# Side-chain swaps in an antibody Fv against FosA

The target was the glutathione transferase FosA from Pseudomonadota.

Target sequence: MLSGLNHLTLAVSSLAPSVAFYQQLLGMRLHARWDSGAYLSCGDLWLCLSLDPQRRITPPEESDYTHYAFSVAEADFAGFSARLETAGVAVWKVNRSEGASHYFLDPDGHKLELHVGSLAQRLAACREQPYKGMVFFDE

Starting Fv, numbered sequentially along each chain: VH: QVQLVQSGAEVKKPGASVKVSCKASGYTSTDLLMHWVRQAPGQGLEWMGYINPIFYFTKYNEKFRGKATMTSDTSASTAYMELSSLRSDDTAVYYCARREDEPTAFEYWGQGTTVTVSS VL: DIVMTQSPSTLSASVGDRVTITCKASQDIDDLYAWYQQKPGKAPKLLISDASNTQSGVPSRFSGSGSGTEFTLTISSLQPDDFATYFCQQHYNSTRTFGQGTKLEIK

Structure prediction before any mutation:
Amino acid sequence: MLSGLNHLTLAVSSLAPSVAFYQQLLGMRLHARWDSGAYLSCGDLWLCLSLDPQRRITPPEESDYTHYAFSVAEADFAGFSARLETAGVAVWKVNRSEGASHYFLDPDGHKLELHVGSLAQRLAACREQPYKGMVFFDE
Amino acid sequence: QVQLVQSGAEVKKPGASVKVSCKASGYTSTDLLMHWVRQAPGQGLEWMGYINPIFYFTKYNEKFRGKATMTSDTSASTAYMELSSLRSDDTAVYYCARREDEPTAFEYWGQGTTVTVSS
Amino acid sequence: DIVMTQSPSTLSASVGDRVTITCKASQDIDDLYAWYQQKPGKAPKLLISDASNTQSGVPSRFSGSGSGTEFTLTISSLQPDDFATYFCQQHYNSTRTFGQGTKLEIK
């Protein structure tokens, strides 16, 4: 049986700006770095950056909805969103879902999100206002 | 105090390219954006775009997409703006500009770099 | 893009006059705008940010007012040093658009 997501690997076109982005701007902890990669952590998440010199920066309109959300405490959300905006980080979506969210891009165009809330909170909100065709499997 | 010092004037022929530099000193802010502003002779100020010199995010005014390329060298505290396929209407003064933490307007400006494109 | 429209494009006035320069934004930008002064051959100089924040060293005769979509720069008593070109700028979003400028000339 699977027991969890062990790590997430992102291909990056340039290592230094991505390490700075995830470490300095997003506040992740850098554990290791070598010529073609880096290991960082954020809570229980193990993030790998893997250098791919042929990777091109993806415009947000040319990629699908695949994205990765990071948790932020409600009290920190506004300040963190302002930090991203001040640094010139682009927004790729305006939030319409339950819970506060800020949708932003990394240096290579990976779609990311800051989110306040949990699956349990989302399901509680959805039980009151379900999406079209939504079915619940929890008791 | 933040100071922005730009490279010297350039005279170029049509079809050439030019790369303007902007060296920053006196940093104490976490605001990392370097903006570029164009002013054609006798004309107003035109925002061209910005670069975050640490994370390399760029945003271009659509008028300058494909014409201008903004880069940086963080180890030298220098931002660059390159113009390609120069035409006579690219003749202008090009400024780098930066805000302080507060206010968000452009408190610091480079001295300007005059680029002249003549046949 | 947020369009900033300045008026007038040229203004002739005498020392001691009160002058007003107007800037209009194509959308509500609250008070997130700035005014710059530029003399020939020089970089622009920030005068006023965030509607009311006069920058250090800027004479008290310069003031900004307005919010939403219309903004004014007022010089209450013109001095010889004030003959320059003035630009408004929005900093509501990251694109930082400028007005086309107002040249203030001595009559």

All structures and binding outcomes described here were predicted by a model, not measured.

## VH D31->Y, L33->M and F57->R

The first mutant altered CDR-H1 with VH D31->Y and L33->M, and CDR-H2 with F57->R. Its parent, the starting Fv, had no reliable placement on the target, so the old contacts were unknown. Computed binding went down, and the parent was kept. The mutant also lacked a defined pose, leaving the decline unexplained.

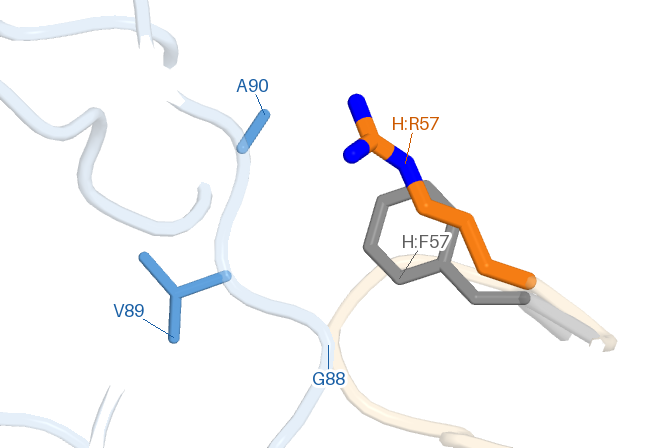
VH F57->R near target G88, V89 and A90, with the old binder laid onto the new pose (old side chain gray, new orange, target blue). Here and below, any dashes link polar atoms that lie close in one sampled model; some don't hold up in repeat predictions, and the text doesn't count them.

## VH F57->L, P103->S and T104->R

VH F57->L was combined with P103->S and T104->R in CDR-H3, again with no known parent contacts. The predicted effect was strongly positive, and this mutant became the parent. VH L57 packed against target F21, V89 and P107, VH R104 grazed target E85, and VH S103 made no lasting contact. Leucine may have fitted this nonpolar patch better than the bulkier phenylalanine, while arginine complemented the acidic glutamate, but no swap was tested alone.

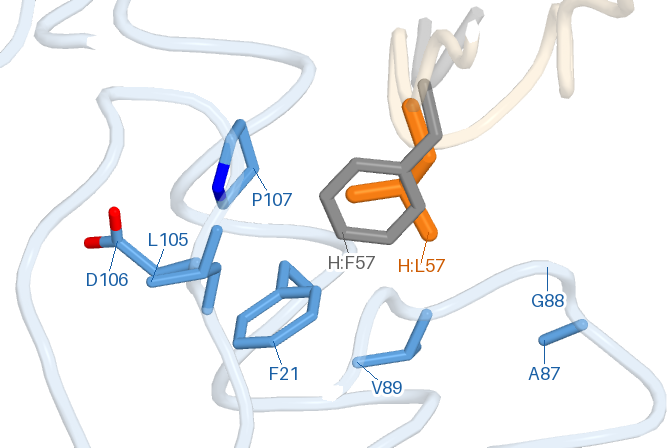
VH F57->L among target F21, A87, G88, V89 and P107.

## VH D31->N, Y56->G and R99->Q

VH D31->N and R99->Q neutralized residues that packed on and brushed target T86, respectively, while VH Y56->G removed a ring resting on target P17. Computed binding was essentially unchanged, and the parent stayed. VH N31 lightly touched target T86 and A87, VH G56 grazed target P17 and P107, and VH Q99 had no steady partner. VH L33 also lost its packing on target A87. Either these contacts mattered little or opposing effects cancelled.

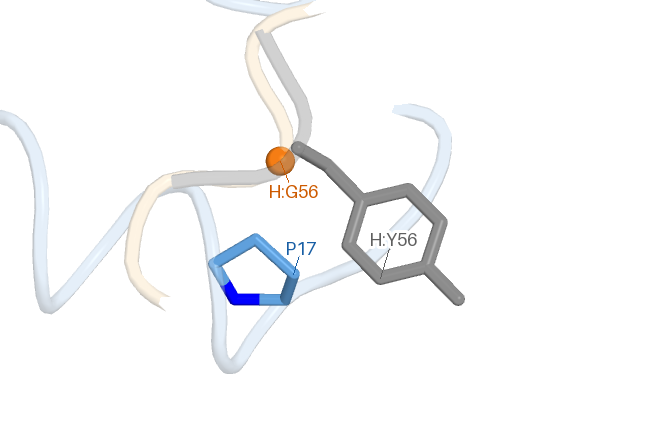
VH Y56->G beside target P17.

## VH L33->W, Y56->I and L57->Y

The swaps were VH L33->W, Y56->I and L57->Y. The old side chains had packed, respectively, on target A87 and G88, on P17, and on F21, V89 and P107. The modelled interaction got much weaker. No dependable pose remained, possibly because large aromatics crowded spaces that suited leucine.

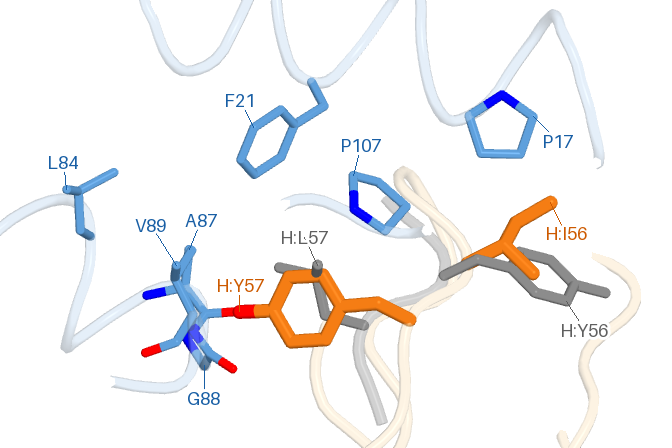
VH L57->Y and Y56->I laid onto the parent's pose, near target P17, F21, V89 and P107.

## VH Y50->I, F55->Y and L57->N

VH Y50->I, F55->Y and L57->N all fell in CDR-H2. VH Y50 had packed on target G88 and hydrogen-bonded to its backbone, VH F55 had lain against target A20, F21, L25 and A87, and VH L57 had covered the neighbouring patch. The mutant was a far poorer predicted binder and could not be placed reliably. Removing a hydrogen-bonding group and bringing polar groups to nonpolar surfaces were both plausible costs.

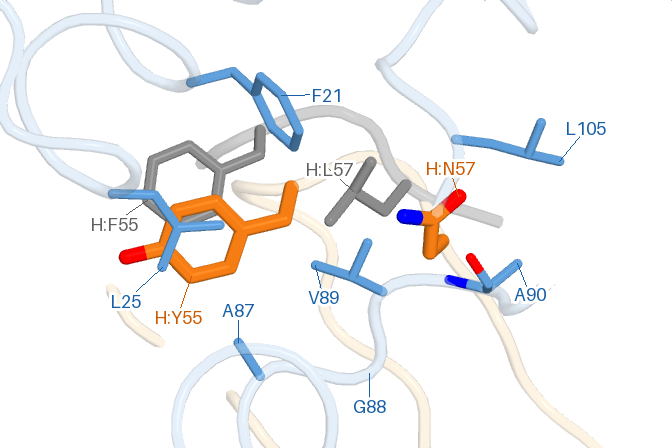
VH F55->Y and L57->N with target F21, L25, A87 and V89.

## VH Y50->W, N52->T and F55->T

VH Y50->W and N52->T replaced the hydrogen-bond partners of the target backbone at G88 and A87, and VH F55->T removed the ring lying on target A20, F21, L25 and A87. Computed binding fell sharply, and the pose became uncertain. Backbone hydrogen bonds demand precise reach and direction, which the new residues probably lacked, and threonine offered little nonpolar surface.

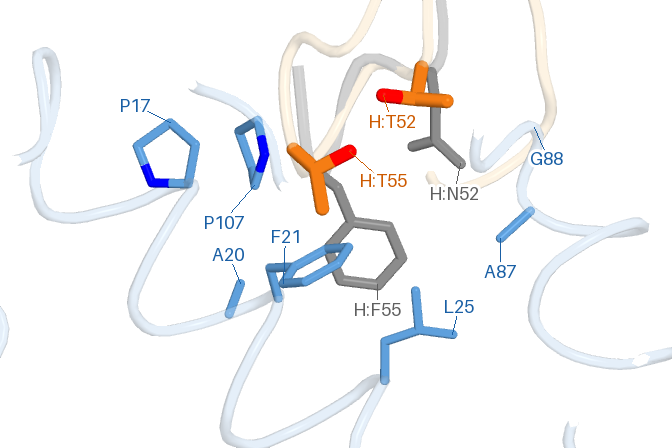
VH F55->T and N52->T on the parent's pose, with target A20, F21, L25 and A87.

## VH F55->W, L57->I and R99->H

VH F55->W and L57->I reshaped the hydrophobic residues sharing target F21, while VH R99->H changed a light contact with target T86. The predicted effect was strongly negative. No trustworthy contacts emerged, but the result suggested that the surface around target F21 selected for shape as well as hydrophobicity.

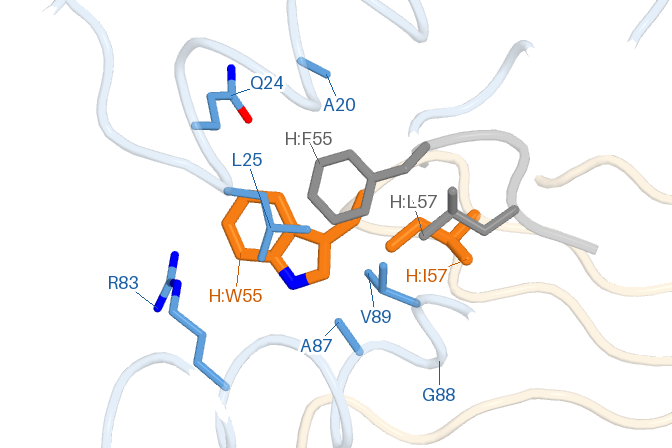
VH F55->W and L57->I near target A20, Q24, L25 and V89.

## VH L33->I, Y56->N and R99->Q

VH L33->I, Y56->N and R99->Q replaced residues that had packed on target A87 and G88, rested on P17 and brushed T86, respectively. The modelled interaction got weaker. VH I33 kept target A87 but lost G88, VH N56 still packed on target P17, and VH Q99 hydrogen-bonded to the target T86 backbone. Poorer packing may have outweighed the new bond.

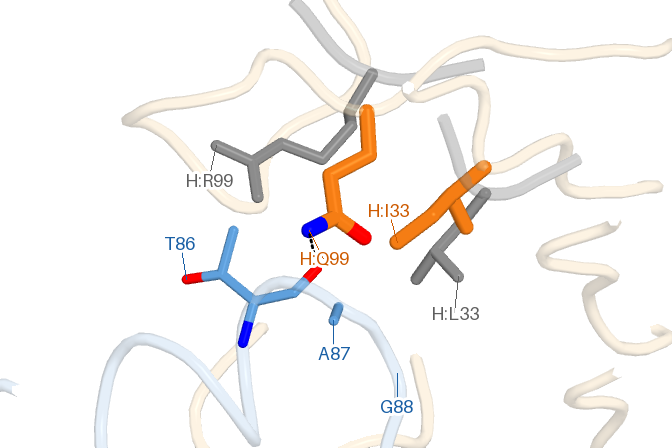
VH L33->I and R99->Q beside target T86, A87 and G88.

## VH L33->F, Y50->L and F55->H

VH L33->F and Y50->L changed residues that met at target G88, and VH F55->H changed the ring on target A20, F21, L25 and A87. Computed binding dropped steeply, with no well-defined complex. Leucine could not supply the tyrosine's hydrogen bond, and histidine was probably too polar for its patch.

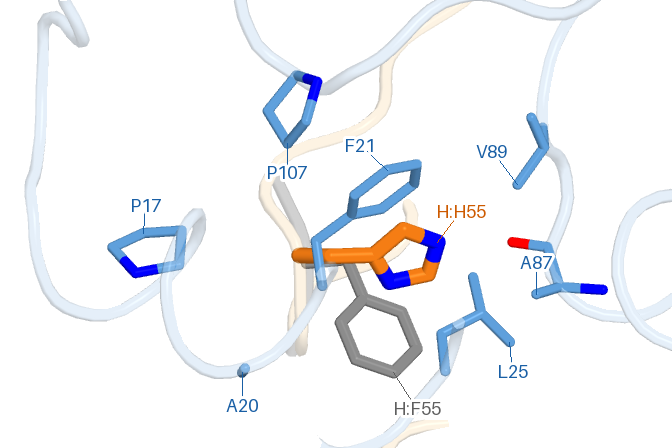
VH F55->H superimposed on the parent's pose, with target A20, F21, L25 and A87.

## VH L33->Y, I54->F and L57->M

This mutant carried VH L33->Y, I54->F and L57->M. The isoleucine had skimmed target P17, A20 and Q24, while the leucines had together covered target F21, A87 to V89, and P107. A much poorer predicted binder resulted. Its placement was unresolved, though crowding by the added rings was one possible cause.

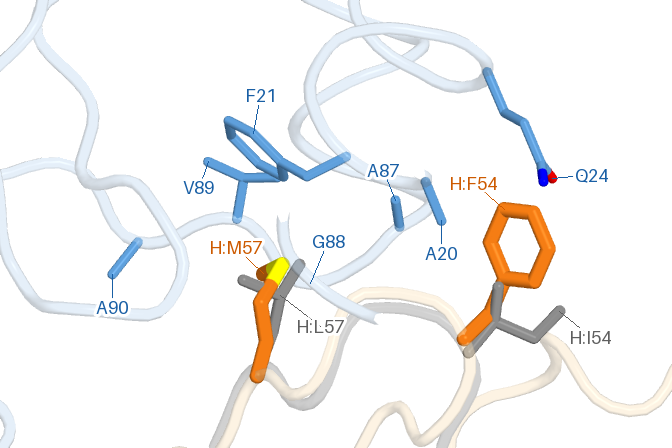
VH L57->M and I54->F on the parent's pose, near target A20, F21, Q24 and V89.

## VH D31->N and R99->Q with VL Y92->K

VH D31->N and R99->Q, both at contacts with target T86, were now paired with VL Y92->K, at a CDR-L3 position without a steady target partner. Computed binding went up, and the mutant became the parent. VH N31 only grazed target T86, and neither VH Q99 nor VL K92 held a contact, so contacts did not explain the gain. The same VH pair had been neutral alongside VH Y56->G, suggesting a benefit from keeping that tyrosine, adding VL K92, or both.

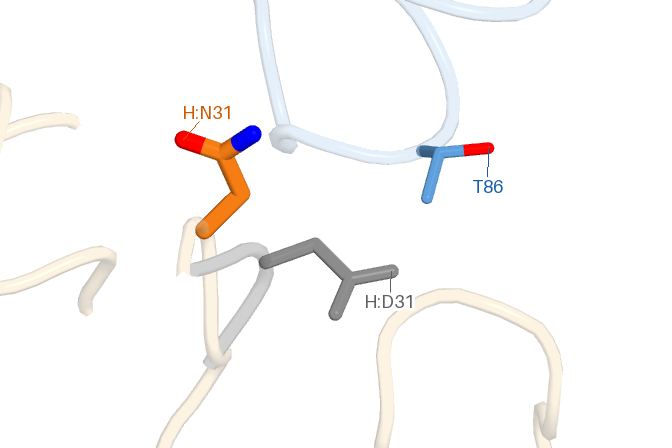
VH D31->N next to target T86.

## VH I54->F, F55->M and D101->L

The swaps were VH I54->F, F55->M and D101->L. In the new parent, VH F55 packed on target A20, F21, Q24, L25 and A87, VH I54 skimmed the same helix, and VH D101 brushed target T86. The modelled interaction weakened greatly and lost its defined pose. Flexible methionine may have been a poor substitute for a flat ring, and a phenylalanine one position earlier did not compensate.

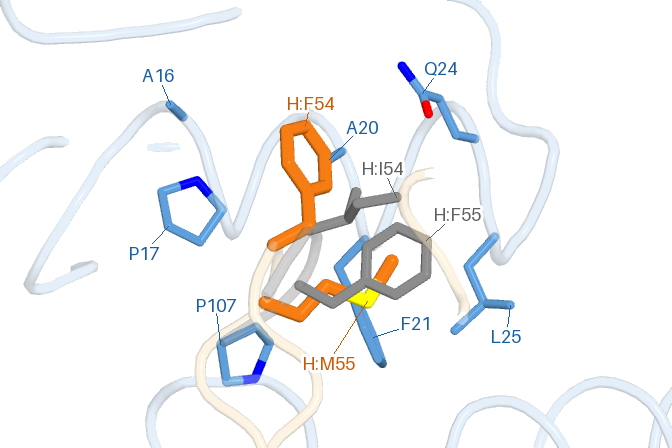
VH F55->M and I54->F with target P17, A20, F21, Q24 and L25.

## VH I54->F, F55->E and D101->N

VH I54->F, F55->E and D101->N altered the same contacts with the target helix and T86. The predicted effect was large and negative. Although no pose could be trusted, burying glutamate against target F21 and L25 would likely have been costly.

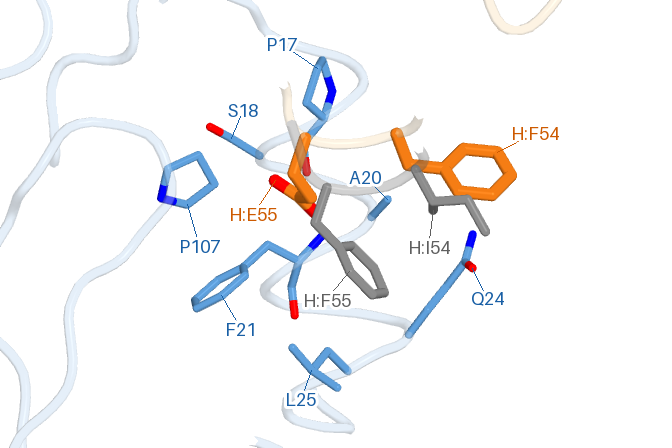
VH F55->E and I54->F laid onto the parent's pose, by target A20, F21, Q24 and L25.

## VH N52->L, F55->W and D101->H

VH N52->L removed the amide bonded to the target A87 backbone, VH F55->W enlarged the ring on the target helix, and VH D101->H changed a light contact with target T86. Computed binding went far down, leaving no clear pose. Both mutants with VH W55 had now fared badly, consistent with limited room, although the missing hydrogen bond could also have been responsible.

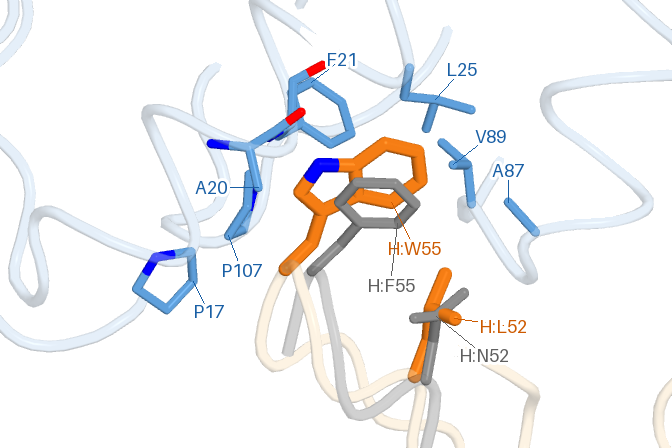
VH F55->W and N52->L on the parent's pose, with target A20, F21, L25 and A87.

## VH N31->I, Y50->T and N52->Q

VH N31->I replaced a residue grazing target T86, while VH Y50->T and N52->Q replaced the partners of the target G88 and A87 backbone. The mutant was a far poorer predicted binder, with an uncertain placement. Threonine and glutamine can both form hydrogen bonds, so their different reach may have been the problem.

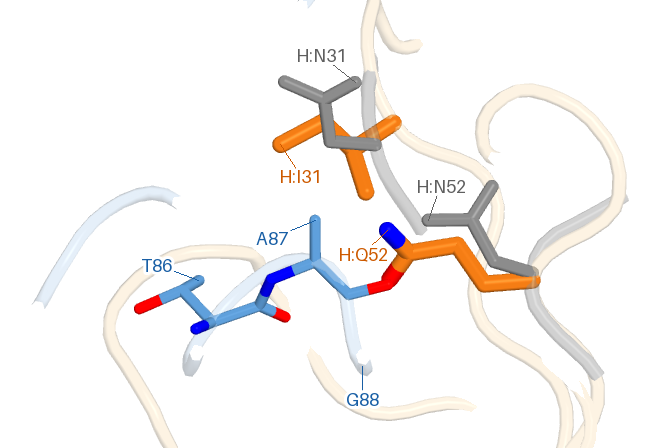
VH N31->I and N52->Q overlaid on the parent's pose, beside target T86, A87 and G88.

## VH T58->I, E100->D and F106->I

VH T58->I in CDR-H2 was combined with E100->D and F106->I in CDR-H3. None of the old residues had consistently touched the target. The modelled interaction got stronger, and the swaps were kept. The new residues made no steady contacts either, but VH Q99 gained a hydrogen bond to the target T86 backbone and VH R104 packed on target E85. The swaps may have acted indirectly by repositioning CDR-H3.

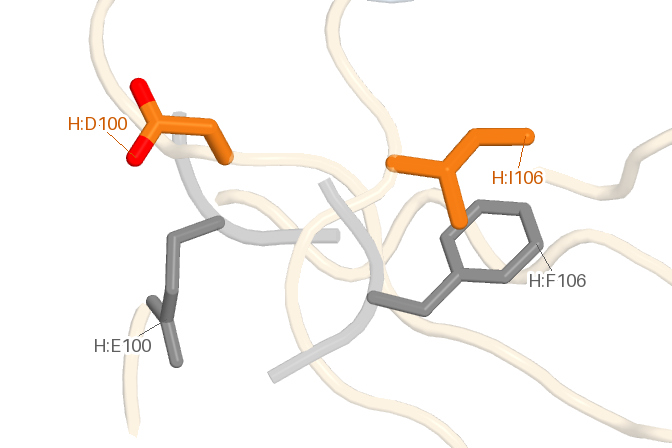
VH E100->D and F106->I, with no target residue near enough to be drawn.

## The resulting Fv and the target's preferences

That last mutant was the best overall, a far better predicted binder than the start, with a well-defined modelled interface. It carried VH D31->N, F57->L, T58->I, R99->Q, E100->D, P103->S, T104->R and F106->I, plus VL Y92->K.

Final Fv: VH: QVQLVQSGAEVKKPGASVKVSCKASGYTSTNLLMHWVRQAPGQGLEWMGYINPIFYLIKYNEKFRGKATMTSDTSASTAYMELSSLRSDDTAVYYCARQDDESRAIEYWGQGTTVTVSS VL: DIVMTQSPSTLSASVGDRVTITCKASQDIDDLYAWYQQKPGKAPKLLISDASNTQSGVPSRFSGSGSGTEFTLTISSLQPDDFATYFCQQHKNSTRTFGQGTKLEIK

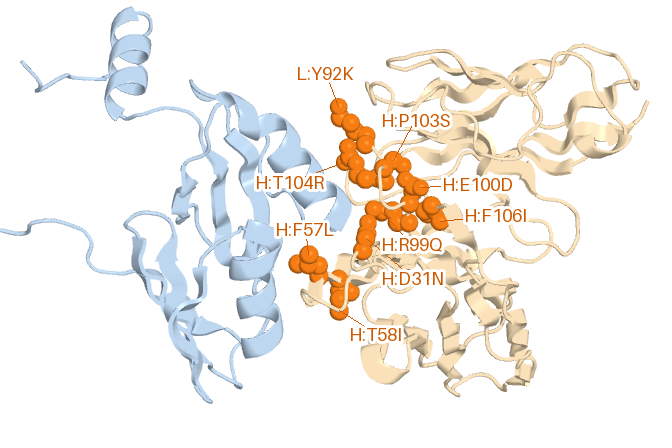
The final complex, with the target pale blue, the binder pale orange and side chains differing from the start as orange spheres.

Because swaps always came in groups, preferences at single positions remained inferences. The predictions favored an interface carried by CDR-H2, with closely fitting nonpolar side chains: phenylalanine at VH 55 against target A20, F21 and L25, and leucine at VH 57 against target F21, G88, V89 and P107. VH L33 on target G88 and the apparently more tolerant VH Y56 on target P17 flanked this core.

They also favored polar groups able to reach the target's exposed backbone, with VH Y50, N52 and Q99 bonding to target G88, A87 and T86, respectively. A positive side chain, VH R104, formed a salt bridge with target E85.

The changes to avoid, by these predictions, were aromatics at VH 33 or 54 and replacement of VH Y50, N52, F55 or L57, even with similar residues. Once that core was in place, gains in computed binding came from swaps at its edge or away from the target.